# Substitutions in a minibinder against a DUF6602 domain

An asparagine in a loop just ahead of a strand marked the binding site on the target, a DUF6602 domain-containing protein from Dehalococcoidia. Its backbone was hydrogen-bonded to the first strand of a 63-residue minibinder, next to a target helix bearing both nonpolar and charged side chains. All structures and effects on binding were computed predictions, not measurements.

Target sequence: MEVRQYYKNVQKKILVQRDIIRSLLKDPKVIGDYYEAIIVDAVRESISEYFSARRGVILAEDGQASRECDIIVYSAAEYGPLFLSGDMIVINPDAVRCVIQVKGTINTENLKDAIANLNAVNRLRPGIWKLIVGFKTSIAYETLLRICAESCCVNGIFVFSSTNRYEKEEISTQMQKFVELLKMIAAPTMYQRKDAGEYVATKVSGEGKVEGVPFAEWEKPLT

Starting binder sequence: RRTVDFIFFFLGDDEDYAFFKFEDDGRRRYAVSFSDDDGSYLVIFDDLDDALAFLRARLRLRR

A model of the two together, with the target as the first chain:
């Protein structure tokens, strides 16, 4: 089985789990907790043992704090949390590698709320990777890209399916790209880990050309 | 200097596309990367609308 097909199957499994949870439960907070648990498991399988992933709050020494973050990826080997009880932490921004907000179905309202949450994280430390994961989206992919690209703080968004009738129902292999990004940013490898805003896409290379449209400026990627 | 501050990956069955927002000496620019039989490409735009239109056109042409 090819790696690409493996991640397609993982993505299908996660979407089935989401649907099962939604069919069995009615309390939005309980449903949301299970959605986060599904994504936390995938995150923990993707990051090195030098990192941990938990729900919690980021608290700076000057008293500034984030809102509650669904998933905080932090360096357990270098920093102890200020507080750890079960599945929740309070942790210093310097220890935090990545924050992930999880949505069952993305719409404009909850997307903007996730962005506002991540903006608070960005104010504490801009170098923290700030990601959004959605099992499904009710808004078009172009609209997702526009809203996120116009934000000051979101570094990436990954969705696994669409309920928008003008889009493909399932976006193949976004789970693969989510996992690949996590492995890069939270790995003990020889690759130098980079903060958000310093990331240079390793899959972007070569000469580019605009085909049949008004020319955009051509530049070599990544120096 | 180029610093990428937003990434979105869009994968079809056969090809990978990536969308980037980056800053180039204080200017906000956008890029779409993709590959075909002739090589790998990075196309850079000054305008978000142009980048999104290019991405949309490429995805429809594959169908």
């Amino acid at each position: 089985m090819e790696v690409r097909q493996y991640y397609k199957n993982v993505q299908k499994k996660i979407l089935v789990q989401r649907d099962i949870i939604r069919s069995l439960l009615k309390d939005p907070k309980v449903i949301g907790d299970y959605y986060e648990a599904i994504i936390v498991d995938a995150v923990r399988e993707s990051i090195s043992e030098y990192f941990s992933a938990r729900r919690g709050v980021i608290l700076a020494e000057d008293g500034q704090a984030s809102r509650e973050c669904d998933i905080i990826v932090y360096s357990a080997a270098e920093y102890g949390p200020l507080f750890l009880s079960g599945d929740m932490i309070v942790i210093n921004p310097d220890a935090v590698r990545c924050v992930i907000q999880v949505k069952g179905t993305i719409n404009t309202e909850n997307l903007k709320d996730a962005i506002a949450n991540l903006n608070a994280v960005n104010r504490l430390r801009p170098g923290i990777w700030k990601l959004i994961v959605g099992f499904k989206t009710s808004i078009a992919y172009e609209t997702l890209l526009r809203i996120c690209a116009e934000s000051c703080c979101v570094n990436g968004i990954f969705v696994f399916s669409s309920t928008n009738r003008y889009e493909k129902e399932e976006i193949s292999t976004q789970m693969q790209k989510f996992v690949e990004l996590l492995k890069m940013i939270a790995a003990p490898t020889m690759y130098q880990r980079k903060d958000a805003g310093e990331y240079v896409a390793t899959k972007v290379s070569g000469e580019g050309k605009v085909e049949g449209v008004p020319f955009a400026e051509w530049e070599k990627p990544l120096t | 200097r180029r610093t990428v501050d937003f990434i979105f990956f869009f994968l079809g069955d056969d090809e990978d596309y990536a969308f980037f927002k980056f800053e180039d000496d204080g200017r906000r620019r956008y890029a779409v990367s993709f590959s075909d039989d002739d090589g790998s490409y990075l196309v850079i735009f000054d305008d978000l609308d142009d980048a999104l239109a290019f991405l949309r056109a490429r995805l429809r042409l594959r169908r």

Each mutant was made from, and compared with, the best design so far, called the template.

## Arg56Trp

Arg56Trp, in the binder's helix, was predicted to impair binding. Arg56 had formed a salt bridge with target Glu142, which a neutral indole cannot replace. That loss was a plausible cause, although the mutant could not be placed reliably on the target.

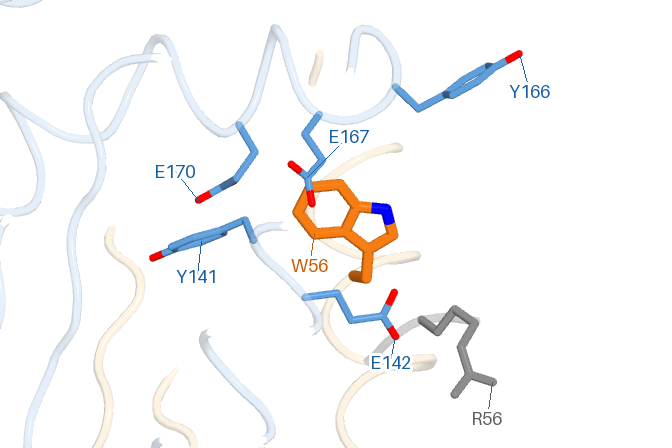
Arg56Trp near target Tyr141 and Glu142, with the old side chain in gray, the new one in orange and target residues in blue. The close-ups each come from a single predicted structure, whose polar contacts are dashed; a bond that most other predictions lack is treated as absent in the text.

## Phe6Tyr/Leu52Ala

The double substitution Phe6Tyr/Leu52Ala was computed to be strongly unfavorable. In the template, Phe6 of the first strand lay against target Leu145, Cys148 and the stretch from Val154 to Ile157, while helical Leu52 met target Glu142, Leu145 and Arg146. No dependable arrangement emerged for the mutant. Burying a hydroxyl or shortening the leucine could each have been responsible.

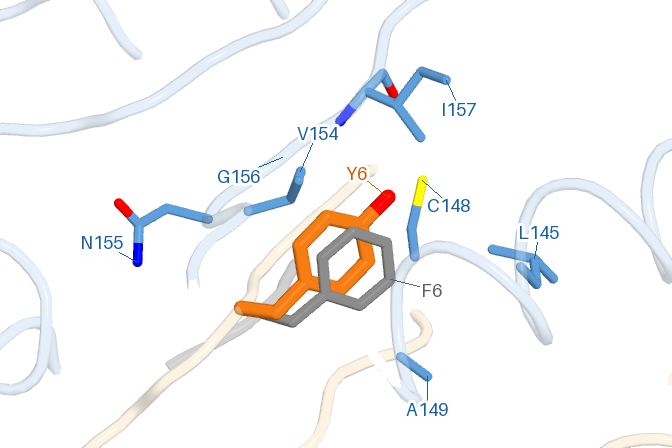
Phe6Tyr, laid onto the template's pose, among target Leu145, Cys148, Val154 and Ile157.

## Arg29His/Asp49Glu

Arg29His/Asp49Glu was predicted to destabilize the complex greatly. Arg29, in the third strand, had no consistent partner, whereas Asp49 in the helix paired with target Arg146. Glutamate keeps the charge but carries it farther out, perhaps spoiling that geometry. With the mutant's placement uncertain, neither substitution could be singled out.

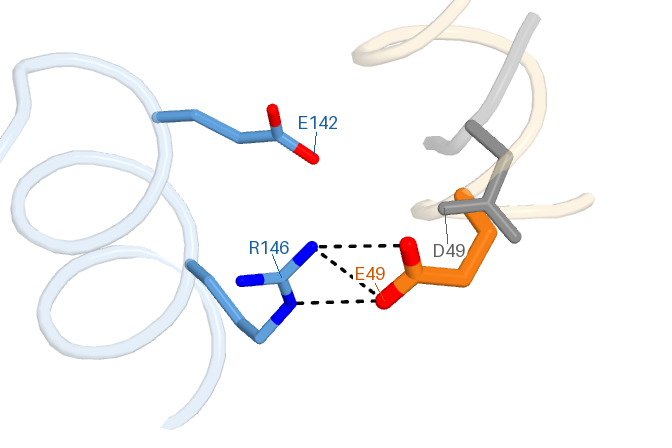
Asp49Glu beside target Glu142 and Arg146.

## Phe8Met

Phe8Met, in the first strand, was predicted to improve binding greatly and became the template. The phenylalanine had contacted target Leu145, Ile157 and Gln174; methionine kept Leu145 and Ile157 and reached Tyr141 and Leu144. A flexible, unbranched side chain probably fitted this hydrophobic surface better than a rigid ring.

The binder also shifted. Its Arg1 gained a salt bridge with target Glu198 and its Phe34 met target Trp218, while its Gly12 and Asp13 lost polar contacts with target Arg4 and Lys8.

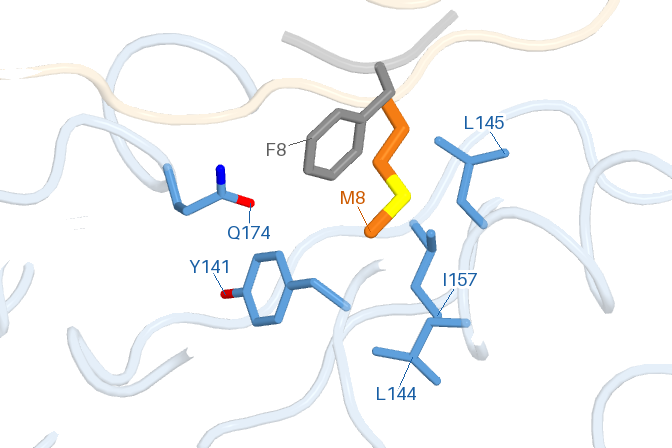
Phe8Met with target Tyr141, Leu144, Leu145, Ile157 and Gln174.

## Arg1Met

Against the new template, Arg1Met was inferior by the score. The terminal arginine's salt bridge with target Glu198 disappeared, and methionine found no lasting partner. As the binder moved, its Val4 left target Ala201, and its Leu42 replaced Phe34 and Val43 against target Trp218. The cost may therefore have reflected rearranged packing as well as charge.

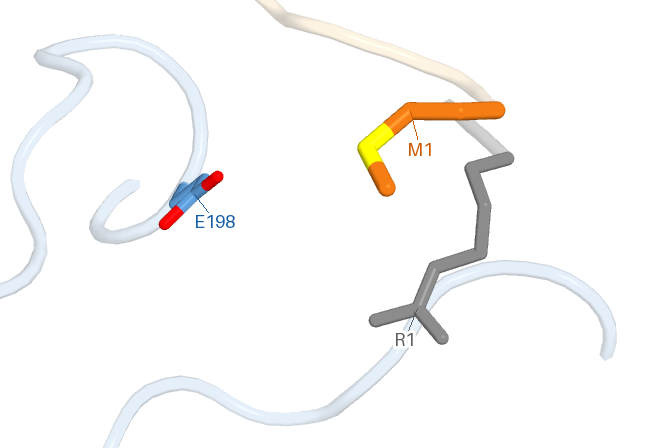
Arg1Met and target Glu198.

## Ser40Pro

In the fourth strand, Ser40Pro was predicted to be harmful. Serine had made a main-chain hydrogen bond with target Gly208, whereas proline rested against target Val210. Proline lacks an amide hydrogen and restricts the backbone, which probably disfavored the original pairing. Binder Met8 also lost target Tyr141.

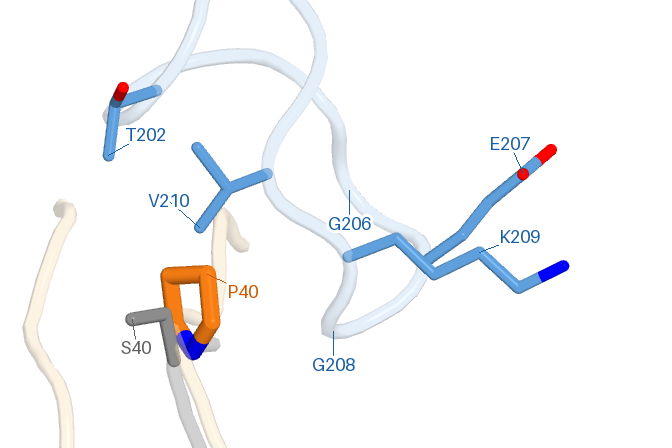
Ser40Pro near target Gly208, Lys209 and Val210.

## Phe6Tyr/Phe45Asn

A large impairment of binding was predicted for Phe6Tyr/Phe45Asn. Tyrosine retained target Ala149 and Val154 but lost Cys148, Asn155, Gly156 and Ile157, suggesting that the hydroxyl kept the ring from seating fully. Position 45, in the fourth strand, had no regular target contact before or after, but a polar residue there could have disturbed the binder's own packing.

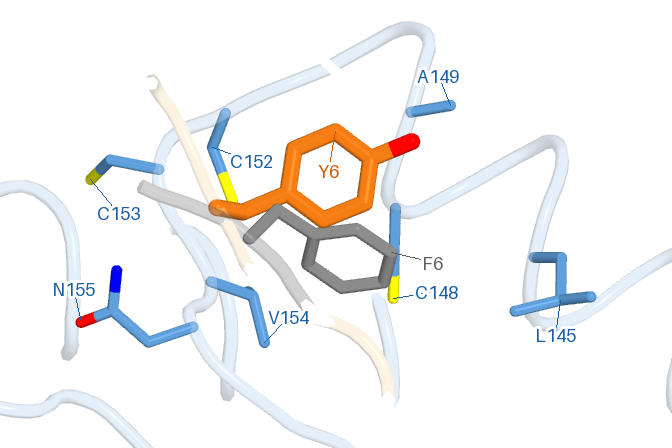
Phe6Tyr with target Cys148, Ala149, Val154 and Asn155.

## Phe19Ile/Lys21Leu

Phe19Ile/Lys21Leu, both in the second strand, was far inferior by the score. Phe19 had lain on target Leu145, and Lys21 had donated a hydrogen bond to the backbone of target Ala149. The mutant adopted a different pose, with Ile19 disengaged and Leu21 only grazing target Cys152. Leucine's side chain cannot supply that bond and isoleucine has less reach than phenylalanine, so either might have contributed.

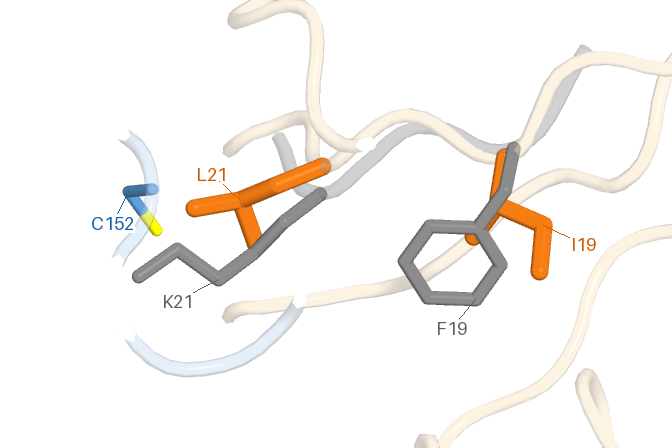
Phe19Ile and Lys21Leu near target Cys152, with the template laid onto the mutant's pose.

## Leu61Trp

Leu61Trp was predicted to be harmless but offered no gain, and the template was kept. Neither residue engaged the target consistently from this loop near the binder's end. The salt bridges from binder Arg1 to target Glu198 and from binder Asp16 to target Arg4 were lost, suggesting that neither was essential.

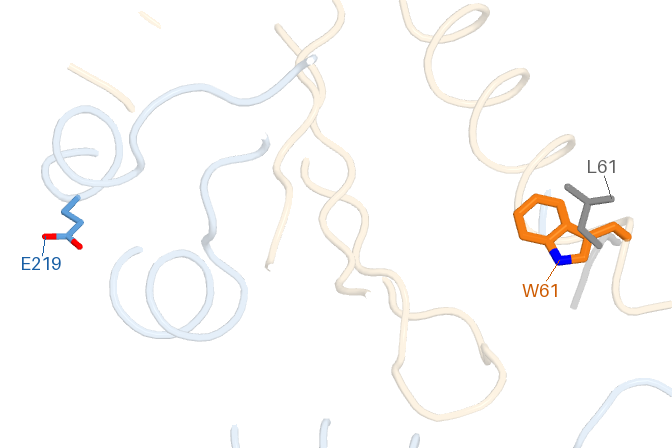
Leu61Trp and target Glu219.

## Phe19Tyr

Phe19Tyr was computed to be highly unfavorable. The template's ring sat against target Leu145, and with a hydroxyl added, the binder no longer had a well-defined position. Together with the contact lost by isoleucine, this suggested a need for both the reach and the nonpolar tip of phenylalanine.

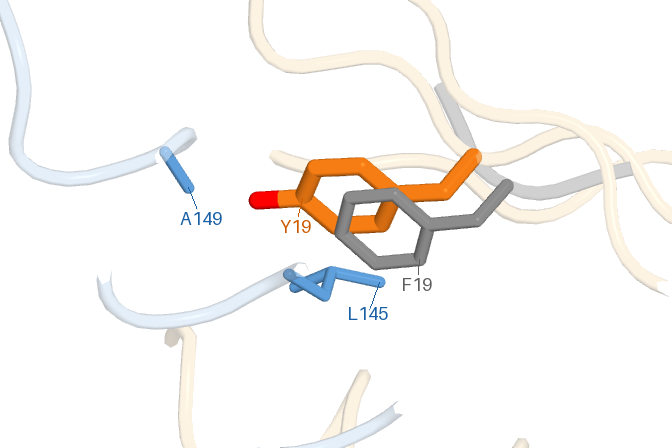
Phe19Tyr beside target Leu145 and Ala149.

## Phe10Gln

The first-strand substitution Phe10Gln was predicted to destabilize the complex severely. Phenylalanine had spanned target Tyr141, Leu145 and Tyr166, of which glutamine kept only Tyr141. A polar amide presumably covered this aromatic and aliphatic patch poorly, and new contacts elsewhere with target Leu145 and Ala149 did not compensate.

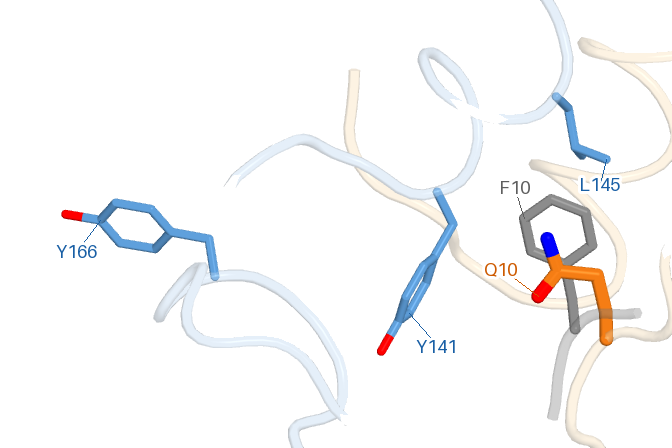
Phe10Gln among target Tyr141, Leu145 and Tyr166.

## Arg29Phe

Binding was predicted to be impaired by Arg29Phe. Arginine had only brushed target Glu211, and phenylalanine made no persistent contact, so the local interactions explained little. The accompanying shift, which separated binder Met8 from target Tyr141, may have mattered more.

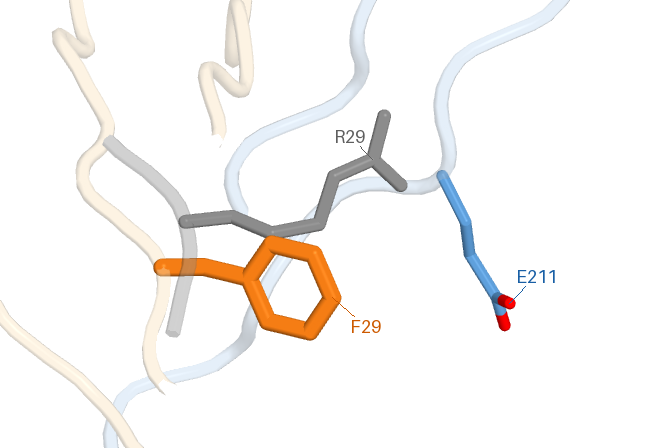
Arg29Phe and target Glu211.

## Phe6Met/Phe9Tyr

Phe6Met/Phe9Tyr, within the first strand, was predicted to be very harmful. Met6 kept much of the ring's surroundings but not target Gly156 and Ile157. Tyr9 preserved the packing against target Phe158 and Lys177 and the backbone hydrogen bond to target Gln174, and added a hydrogen bond to target Tyr199. The contacts thus pointed toward position 6, although the pair did not isolate it.

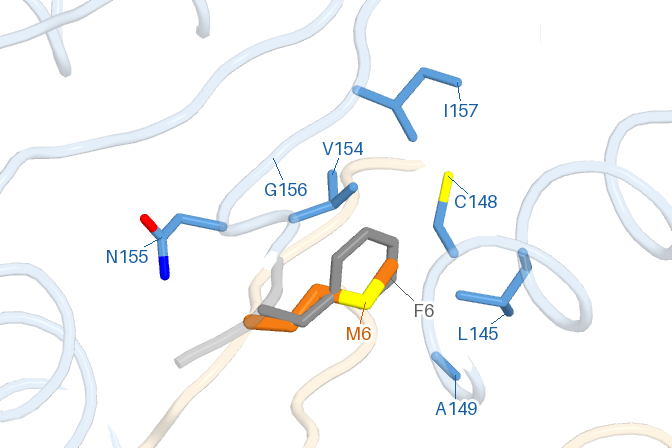
Phe6Met with target Cys148, Val154, Gly156 and Ile157.

## Ser33Gly/Leu55Phe

Ser33Gly/Leu55Phe was computed to be unfavorable. In the helix, Phe55 turned a marginal contact with target Leu145 into fuller packing, while in the third strand Gly33 gave up a faint contact with target Val204. Glycine may have loosened the sheet, or the larger ring may have displaced the binder, whose Met8 again left target Tyr141.

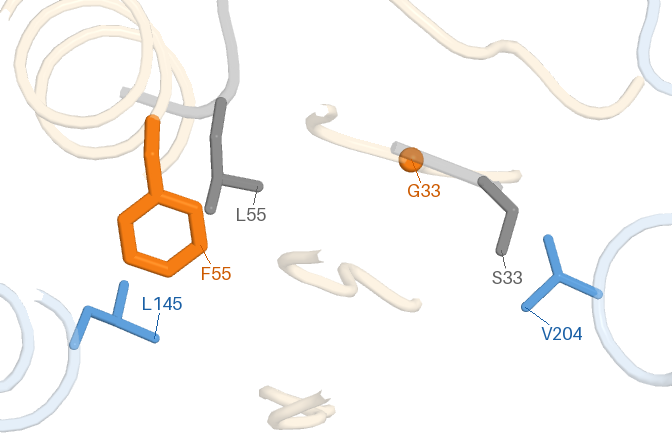
Ser33Gly and Leu55Phe with target Val204 and Leu145.

## Leu11Glu/Arg28Gln

Leu11Glu/Arg28Gln was predicted to stabilize the complex, and both substitutions joined Phe8Met in the template. At the end of the first strand, Leu11 had leaned on target Thr173. Glutamate instead formed a salt bridge with target Lys168 and hydrogen bonds to the backbone and side chain of target Ser172. In the third strand, Gln28 lost the arginine's slight contact with target Cys152. A carboxylate suited to this polar target loop was the likelier explanation, but neither substitution was examined alone.

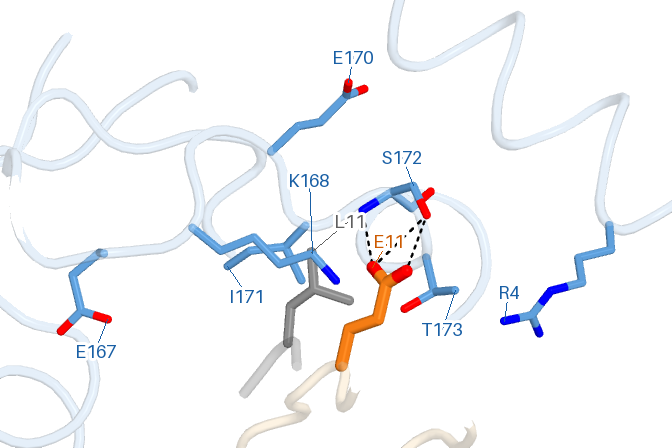
Leu11Glu near target Lys168, Ser172 and Thr173.

## Tyr41His

By the score, Tyr41His was about equal to the template, and it was not carried forward. This fourth-strand tyrosine had merely skimmed target Tyr199, Val200 and Thr202, and histidine made no sustained contact. Such peripheral interactions apparently contributed little.

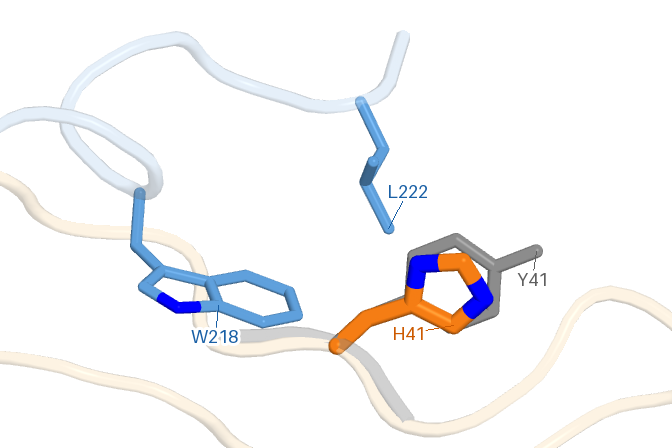
Tyr41His with target Trp218 and Leu222, the template laid onto the mutant's pose.

## Phe6Ile/Ile7Pro

A large destabilization of the complex was predicted for Phe6Ile/Ile7Pro. Phe6 had nestled between the target helix and the segment from Val154 to Ile157, and Ile7 had shared a main-chain hydrogen bond with target Asn155. The mutant could not be positioned with confidence. Proline may have disrupted the backbone pairing, and the branched isoleucine may have filled the ring's space poorly.

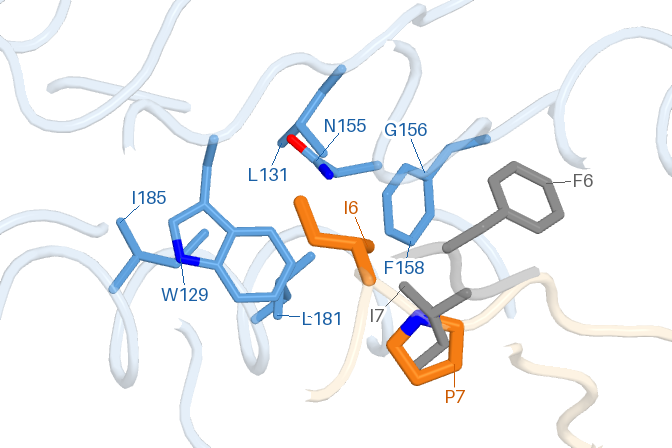
Phe6Ile and Ile7Pro, laid onto the template's pose, near target Asn155, Gly156 and Phe158.

## Phe8Met/Leu11Glu/Arg28Gln and the preferences of the site

The best design overall carried Phe8Met/Leu11Glu/Arg28Gln. It was far superior to the starting binder by the score, and its interface was predicted with confidence.

Final binder sequence: RRTVDFIMFFEGDDEDYAFFKFEDDGRQRYAVSFSDDDGSYLVIFDDLDDALAFLRARLRLRR

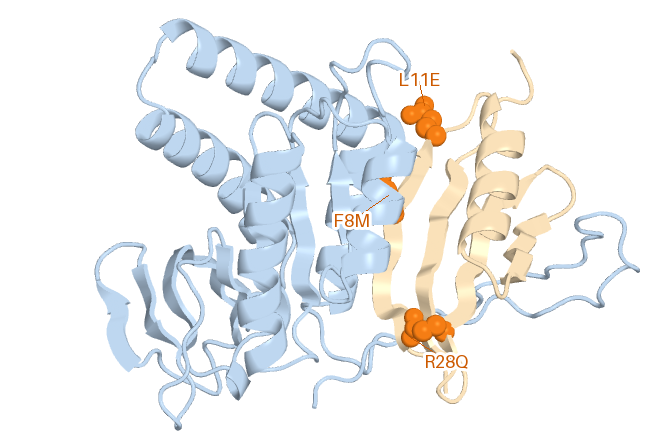
The final complex, with the target in pale blue, the binder in pale orange and the side chains of Met8, Glu11 and Gln28 as orange spheres.

The predictions favored an interface carried by the binder's first strand, with backbone hydrogen bonds from Asp5 and Ile7 to target Asn155 and from Phe9 to target Gln174. Along it, they preferred flexible methionine at position 8 and an aromatic ring at position 10. These converged on target Leu145 together with binder Phe6, Phe19 and Leu52. Every mutant lacking Phe6 fared much worse, although each bore a second substitution.

Around this hydrophobic center, the favored design matched polar groups: binder Glu11 with target Lys168 and Ser172, binder Lys21 with the backbone of target Ala149, and binder Asp49 and Arg56 with target Arg146 and Glu142. Of these, only Arg56 was altered alone. Positions 41 and 61 tolerated the changes tried. The predictions argued against polar groups at positions 10 and 19 and probably 6, against hydrophobic replacements for Arg1, Arg29 and Arg56, and against proline wherever the binder's backbone paired with the target's.